Biochemist: The target is the glycine cleavage system H protein from Methylophaga: MVDVNQRFFSSQHIWLTPLDGGNELRLGISEFLQDQLGDITHVHLPVIGQNYYIGDSLFVIESMKSATEFYSLLTGVVTAVNLPLTDTPQLINQDPFDTGWLCQMNVSDITHLPETLMSLAAYEAMLDG

The starting minibinder is: SEARERIAELEQEFFEELEAENREELERLKAGDGEDKVAFNELREQLQAKAMKRAVREVRAEQ

Predicted complex (target, then binder):
Amino acid sequence: MVDVNQRFFSSQHIWLTPLDGGNELRLGISEFLQDQLGDITHVHLPVIGQNYYIGDSLFVIESMKSATEFYSLLTGVVTAVNLPLTDTPQLINQDPFDTGWLCQMNVSDITHLPETLMSLAAYEAMLDG
Amino acid sequence: SEARERIAELEQEFFEELEAENREELERLKAGDGEDKVAFNELREQLQAKAMKRAVREVRAEQ
Repeated sequence: MVDVNQRFFSSQHIWLTPLDGGNELRLGISEFLQDQLGDITHVHLPVIGQNYYIGDSLFVIESMKSATEFYSLLTGVVTAVNLPLTDTPQLINQDPFDTGWLCQMNVSDITHLPETLMSLAAYEAMLDG
Repeated sequence: SEARERIAELEQEFFEELEAENREELERLKAGDGEDKVAFNELREQLQAKAMKRAVREVRAEQ
């Protein structure tokens, strides 16, 4: 059973949080990454109902500095997106772990997440060296 | 903090350098099949981790 309060982090600074009731994950970017990007001006969200495979482009975040493409670490179906981000992308800057979430994905087997994912403690240790 | 802001700055710079150095391999893997796409993600994760490690090390040396 996956702990719904457990948040995982990738080296690309993506967080993933299991949701109650099955194989669904919520995804966003970490506080560290939103700070690195600066003011976010636009987000290209994935398509609800579409299958995404490992390595597919999942979302793009545009900031004052650049446009950054993010690739799916998982294979699954996008089940929800944070539509408010289309009008108010700065929600990602203000609250990246809650109101600034990006999308939700239903994956075939939540027990086989990539081994490169880190716990919060491991991720923070990486940031501090 | 100032240290984390500096780390973020350096990580971005180092990652861009590493991406450029590996551009042909990254492009080939991105365009490939399922095994290549897995390798694409693994390589990107490795490069990002390497960039972070360099950035942290550089900031520690500056202090």

All structures here are computer models, and the effects on binding are predicted from them rather than measured.

What does the binder mutation Arg44Met do?

Structural biologist: Arg44, on helix 2, lies against the target's Tyr71. The mutant ranks worse, so the start remains the running best. No reliable bound arrangement emerges, and I can only infer that methionine's length does not replace what arginine's flat, charged tip offers an aromatic ring.

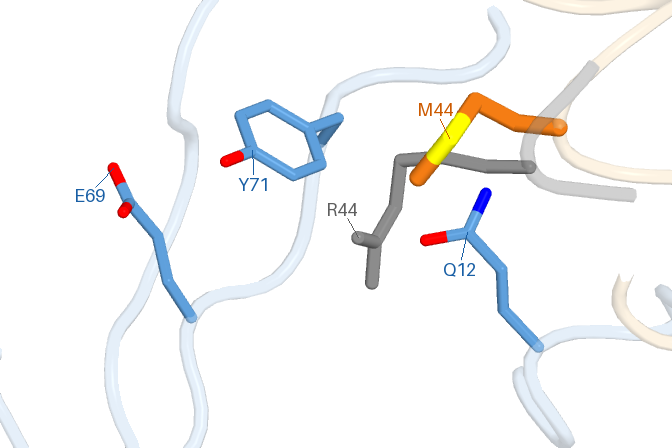
Arg44Met beside target Gln12, Glu69 and Tyr71, with the old side chain gray, the new one orange and target residues blue. These views use one predicted model apiece and draw its polar contacts as dashes; the description keeps to bonds found in a majority of the models.

Biochemist: What about Glu11Pro?

Structural biologist: Glu11, on helix 1, touches and hydrogen-bonds to target His13. Predicted affinity decreases sharply, and the binder's placement becomes uncertain. Proline cannot make that bond and tends to distort helices, so either effect could be responsible.

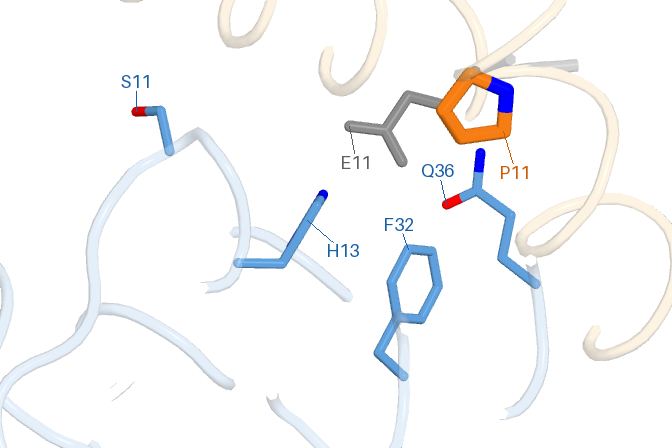
Glu11Pro overlaid on the earlier design's pose, near target His13, Phe32 and Gln36.

Biochemist: How does Gln48Phe fare?

Structural biologist: Gln48, on helix 2, rests against the target loop at Ser11 and Gln12. This mutant outperforms the start in silico and becomes the running best. Phe48 meets the same residues, probably covering them more fully with its ring. Elsewhere, binder Gln12 gains a hydrogen bond to target Gln36, and binder Glu45 now touches target Gln12.

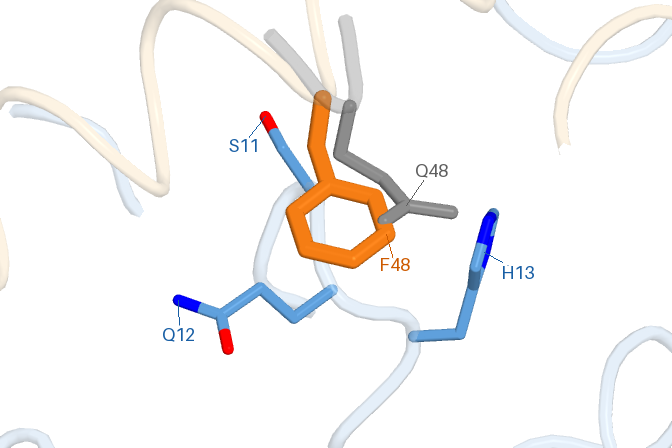
Gln48Phe with target Ser11, Gln12 and His13.

Biochemist: And adding Glu5Arg/Gln12Arg/Lys50Glu?

Structural biologist: On binder helix 1, Glu5 sits near the like-charged target Asp35, and Gln12 bonds to target Gln36. Lys50, on helix 2, has no lasting target contact. Predicted affinity increases, and all three mutations are carried forward. Arg5 only grazes Asp35, Arg12 hydrogen-bonds to target Ser66, and Glu50 remains unengaged, while binder Glu11 gains a bond to Gln36. Relief of charge repulsion and the new bonds may both contribute, but their effects cannot be separated.

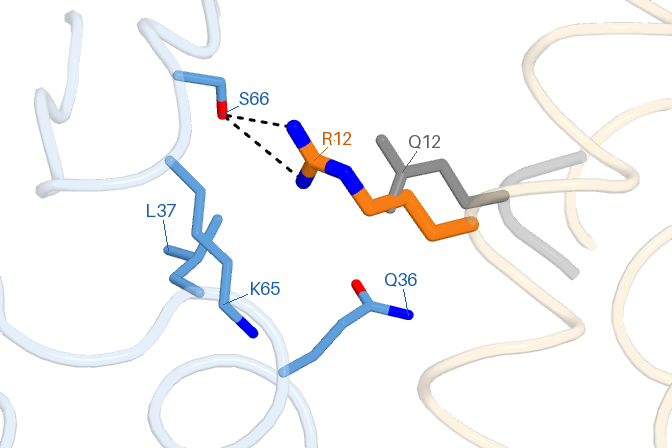
Binder Gln12Arg with target Gln36, Leu37, Lys65 and Ser66.

Biochemist: What happens with Phe40Asp?

Structural biologist: In the running best, Phe40 on helix 2 leans against target Tyr71. The mutant is expected to be a far weaker binder. Asp40 finds no steady partner, and the binder loses hydrogen bonds from Arg12 to target Ser66 and from Lys30 to Tyr71, plus a salt bridge from Lys37 to target Asp56. The ring may help seat the binder so that those polar contacts can form.

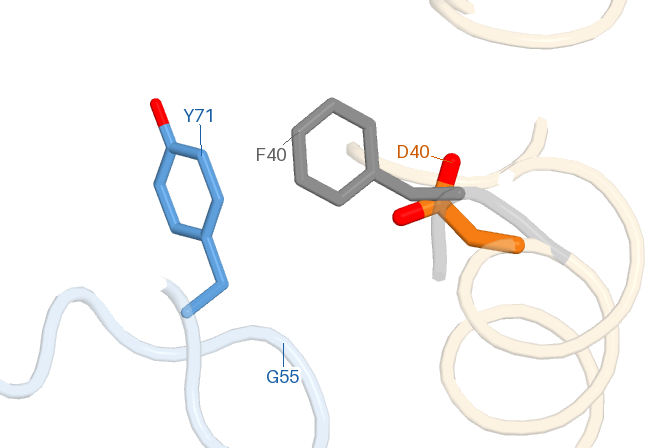
Phe40Asp with target Gly55 and Tyr71.

Biochemist: How about Ala8Arg/Glu11Ala/Arg44Val?

Structural biologist: Ala8, on helix 1, nestles against target Phe32 and Gln36, with its backbone bonded to the latter. Glu11 bonds to target His13 and Gln36, and Arg44 contacts target Tyr71. The combination ranks far worse and yields no dependable model of the complex. Crowding at position 8 and lost contacts at 11 and 44 are all plausible causes.

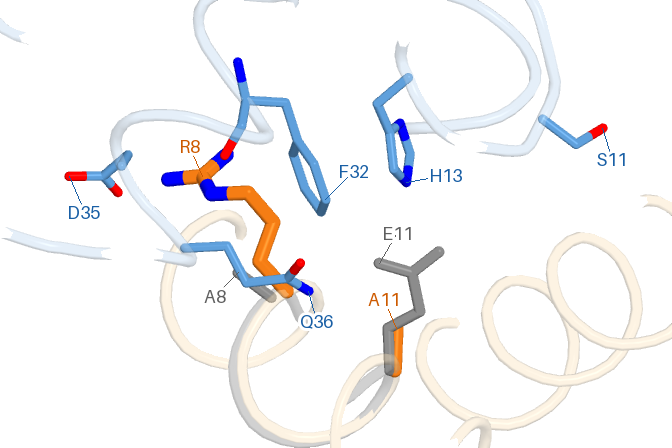
Ala8Arg and Glu11Ala overlaid on the earlier design's pose, near target His13, Phe32 and Gln36.

Biochemist: What is predicted for Arg4Gly/Lys37Phe/Arg44Tyr?

Structural biologist: Arg4, on helix 1, lies across target Phe32 and Leu127 and forms salt bridges with target Glu124 and Asp128. On helix 2, Lys37 pairs with target Asp56, and Arg44 meets target Tyr71. Together these mutations are expected to hurt greatly. The new contacts cannot be read reliably, though removing salt bridges and putting flexible glycine in a helix could both be costly.

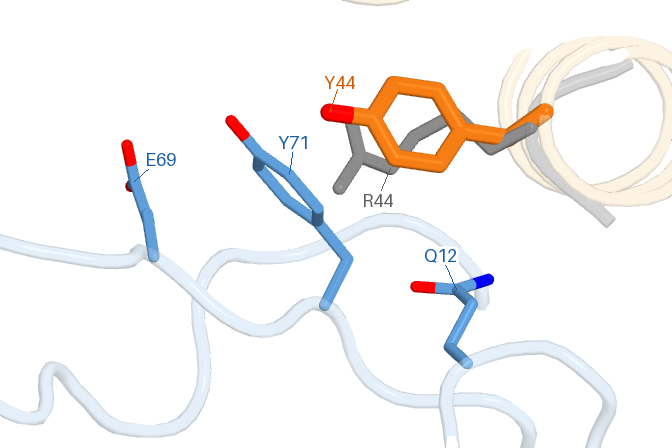
Arg44Tyr overlaid on the earlier design's pose, near target Gln12, Glu69 and Tyr71.

Biochemist: And Arg4Asp/Asn41Gln/Arg60Tyr?

Structural biologist: Arg4 has the contacts just described. On helix 2, Asn41 touches target Ile54 and bonds to the backbone of target Ser72, while Arg60 bonds to the backbone of target Gly129. The mutant underperforms badly in silico, with no trustworthy placement. Aspartate at position 4 would face the target's acidic residues, making repulsion a reasonable suspect, although the other mutations may share the blame.

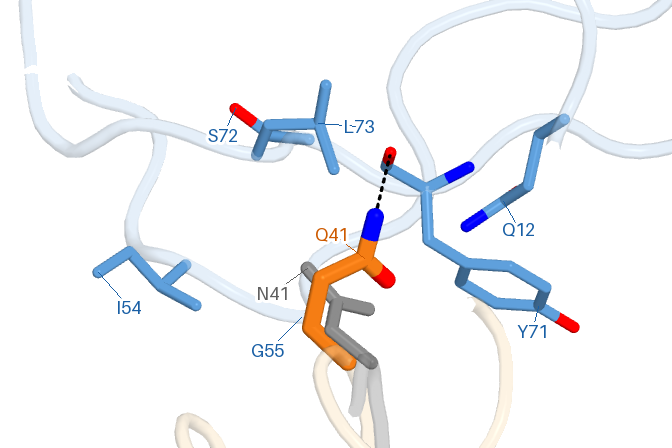
Asn41Gln with target Ile54, Tyr71, Ser72 and Leu73.

Biochemist: Where does Ala8Pro/Lys37Val/Arg60His land?

Structural biologist: Ala8 sits against target Phe32 and Gln36, Lys37 reaches target Asp56, and Arg60 meets target Gly129. Predicted affinity decreases steeply, so the running best stands. How this mutant would sit is unclear. Proline may disrupt helix 1, and the shorter side chains at 37 and 60 may fall short of the old partners.

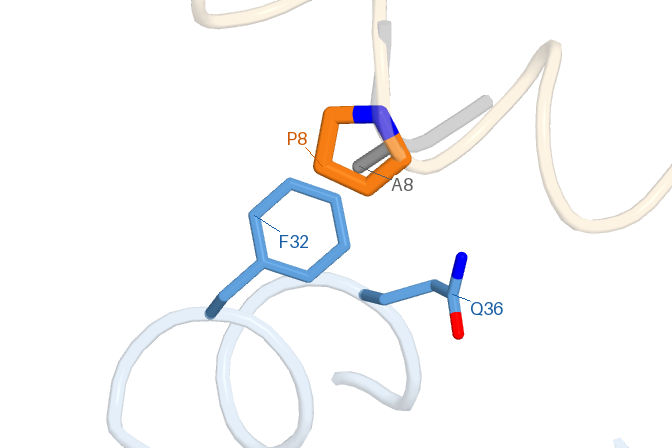
Ala8Pro overlaid on the earlier design's pose, beside target Phe32 and Gln36.

Biochemist: What does Asn41Val do?

Structural biologist: Asn41 contacts target Ile54 and hydrogen-bonds to the target's backbone at Ser72. Valine is expected to help, and this mutant becomes the running best. Val41 touches both Ile54 and Leu73 of the target, suggesting that this patch suits a compact hydrophobic side chain. That apparently outweighs losing the Ser72 bond, binder Lys37's salt bridge to target Asp56, and some hydrogen bonding from binder Glu45 to target Ser11 and Gln12.

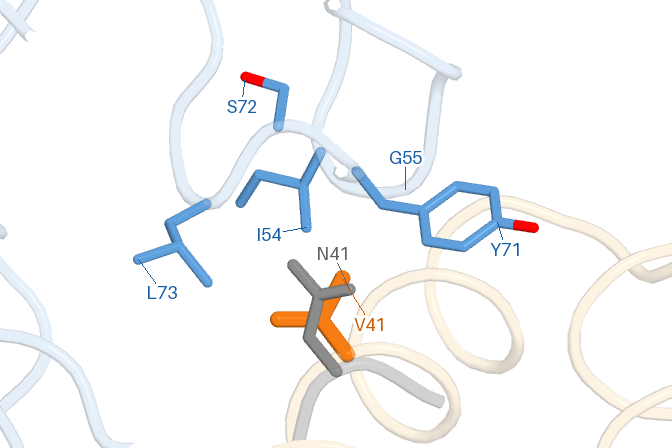
Asn41Val with target Ile54, Ser72 and Leu73.

Biochemist: What about Glu11Arg?

Structural biologist: Glu11 still hydrogen-bonds to target His13 and Gln36. With arginine, the design ranks far worse and has no convincing bound arrangement. Glutamate accepts hydrogen bonds, whereas arginine is longer, positive and a donor. Taken with the proline result, this suggests that the site depends on glutamate's chemistry and reach.

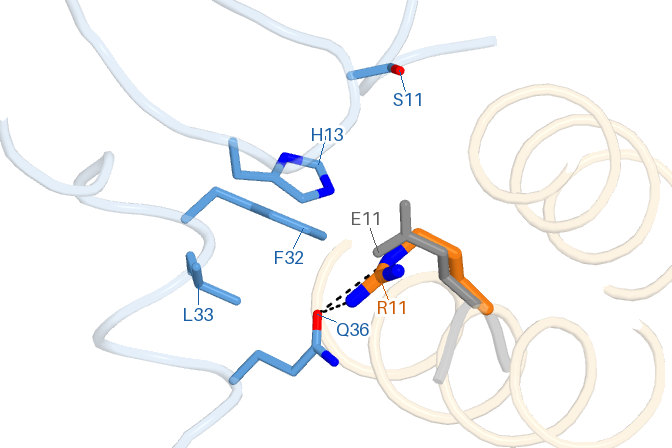
Glu11Arg with target His13, Phe32 and Gln36.

Biochemist: How does Phe48Leu compare?

Structural biologist: Phe48 covers target Ser11 and Gln12. The leucine mutant is expected to be a weaker binder. Leu48 keeps both neighbors, and binder Glu45 regains a bond to target Gln12, but binder Glu11 loses its bond to target Gln36. Since phenylalanine ranks above both glutamine and leucine, its broad, flat shape probably matters beyond simple hydrophobicity.

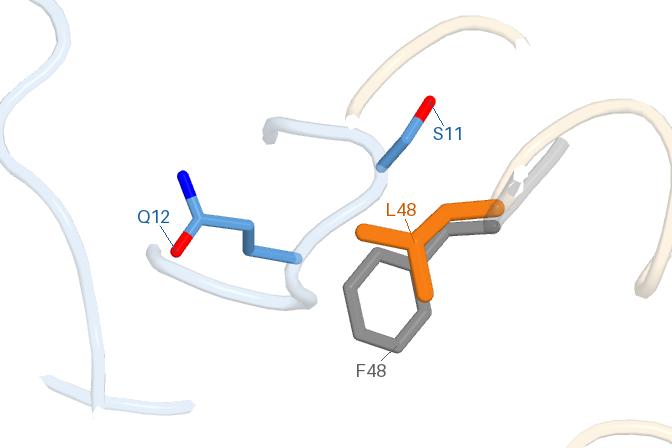
Phe48Leu with target Ser11 and Gln12.

Biochemist: And Lys37Arg?

Structural biologist: Lys37 now only brushes target Ile54 and Gly55. Predicted affinity is essentially unchanged, so lysine stays. Arg37 forms a salt bridge with target Asp56, and binder Phe40 gains contact with target Gly55. The bridge may merely repay the cost of shedding water and immobilizing a flexible side chain.

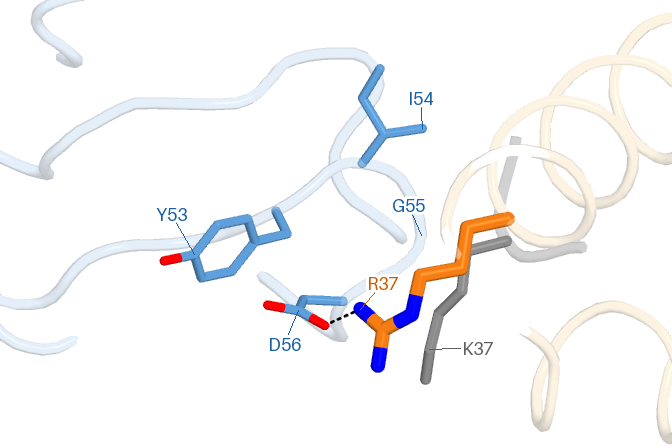
Lys37Arg with target Ile54, Gly55 and Asp56.

Biochemist: What comes of Arg4Glu/Phe48Ile/Glu58Arg?

Structural biologist: Arg4 spans target Phe32, Leu127, Glu124 and Asp128, Phe48 covers target Ser11 and Gln12, and Glu58 on helix 2 has no regular partner. In silico, this mutant underperforms by a wide margin. Glu4 loses the salt bridges and scarcely reaches Phe32, Ile48 keeps the loop contacts, and Arg58 stays unengaged. Binder Arg44 and Glu45 gain bonds to target Gln12, but binder Ile7 leaves Phe32, and binder Glu11 loses its packing against target His13 and its bond to target Gln36. Charge reversal at position 4 plausibly loosens helix 1, though losing the ring at 48 may also count.

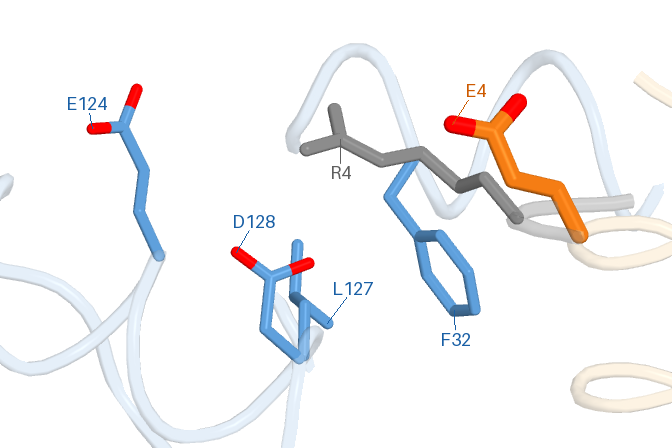
Arg4Glu with target Phe32, Glu124, Leu127 and Asp128.

Biochemist: How does Ala8Arg/Phe48Tyr/Met52Trp fare?

Structural biologist: Ala8 fits against target Phe32 and Gln36, Phe48 against target Ser11 and Gln12, and Met52 on helix 2 against target Phe32, Met126 and Leu127. The mutant ranks far worse, despite several added contacts. Tyr48 bonds to target Gln12, Trp52 reaches target His13 and bonds to the Met126 backbone, and binder Lys37 and Glu45 touch target Ile54 and Thr116, respectively. However, Arg8 lacks alanine's Phe32 contact and backbone bond, and binder Ile7 and Glu11 suffer the same losses as in the previous mutant. The added bulk may push helix 1 out of place, but no single mutation can be blamed.

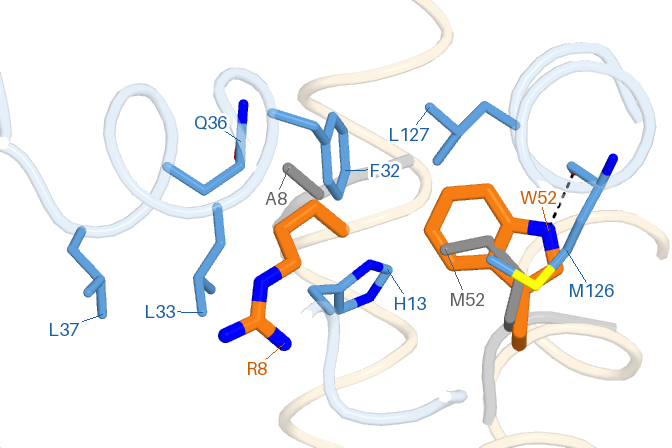
Met52Trp and Ala8Arg with target His13, Phe32, Gln36, Met126 and Leu127.

Biochemist: What does Phe40Ser do?

Structural biologist: Phe40 rests against target Tyr71. Serine is expected to hurt severely. Ser40 makes no consistent target contact, while the other contacts persist. Because neutral serine and charged aspartate both fare so poorly, the missing ring is the likeliest common cause.

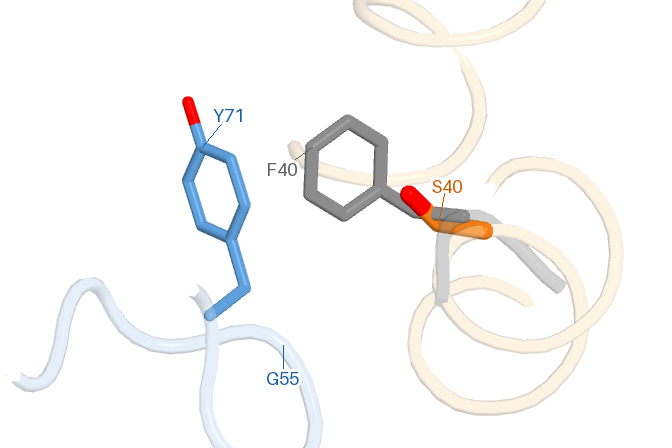
Phe40Ser with target Gly55 and Tyr71.

Biochemist: Which design ranks best overall?

Structural biologist: The one carrying Glu5Arg/Gln12Arg/Asn41Val/Gln48Phe/Lys50Glu: SEARRRIAELEREFFEELEAENREELERLKAGDGEDKVAFVELREQLFAEAMKRAVREVRAEQ

It is expected to be a far stronger binder than the start, and its interface is modelled with confidence.

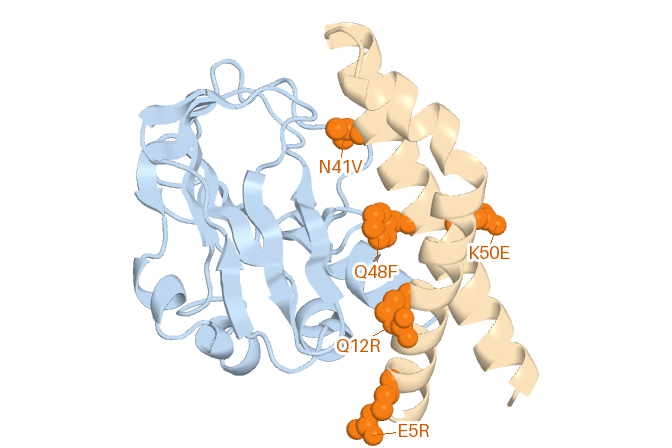
The final complex, with the target pale blue, the binder pale orange and side chains that differ from the start as orange spheres.

Biochemist: So what does this target want from a binder?

Structural biologist: On helix 2, the predictions favor Phe40 and Arg44 against target Tyr71, a compact hydrophobic residue at 41 against target Ile54 and Leu73, and phenylalanine at 48 over target Ser11 and Gln12. On helix 1, they favor glutamate at 11, bonding to target His13 and Gln36. Single mutations support each of these choices.

Combined mutations suggest, less firmly, arginine at 4 for target Glu124 and Asp128, a small residue at 8 and methionine at 52 around target Phe32, and arginines at 5 and 12. The predictions disfavor small polar residues at 40 and proline or arginine at 11, and probably also bulk or proline at 8 and acidic side chains facing the target's own negative charges.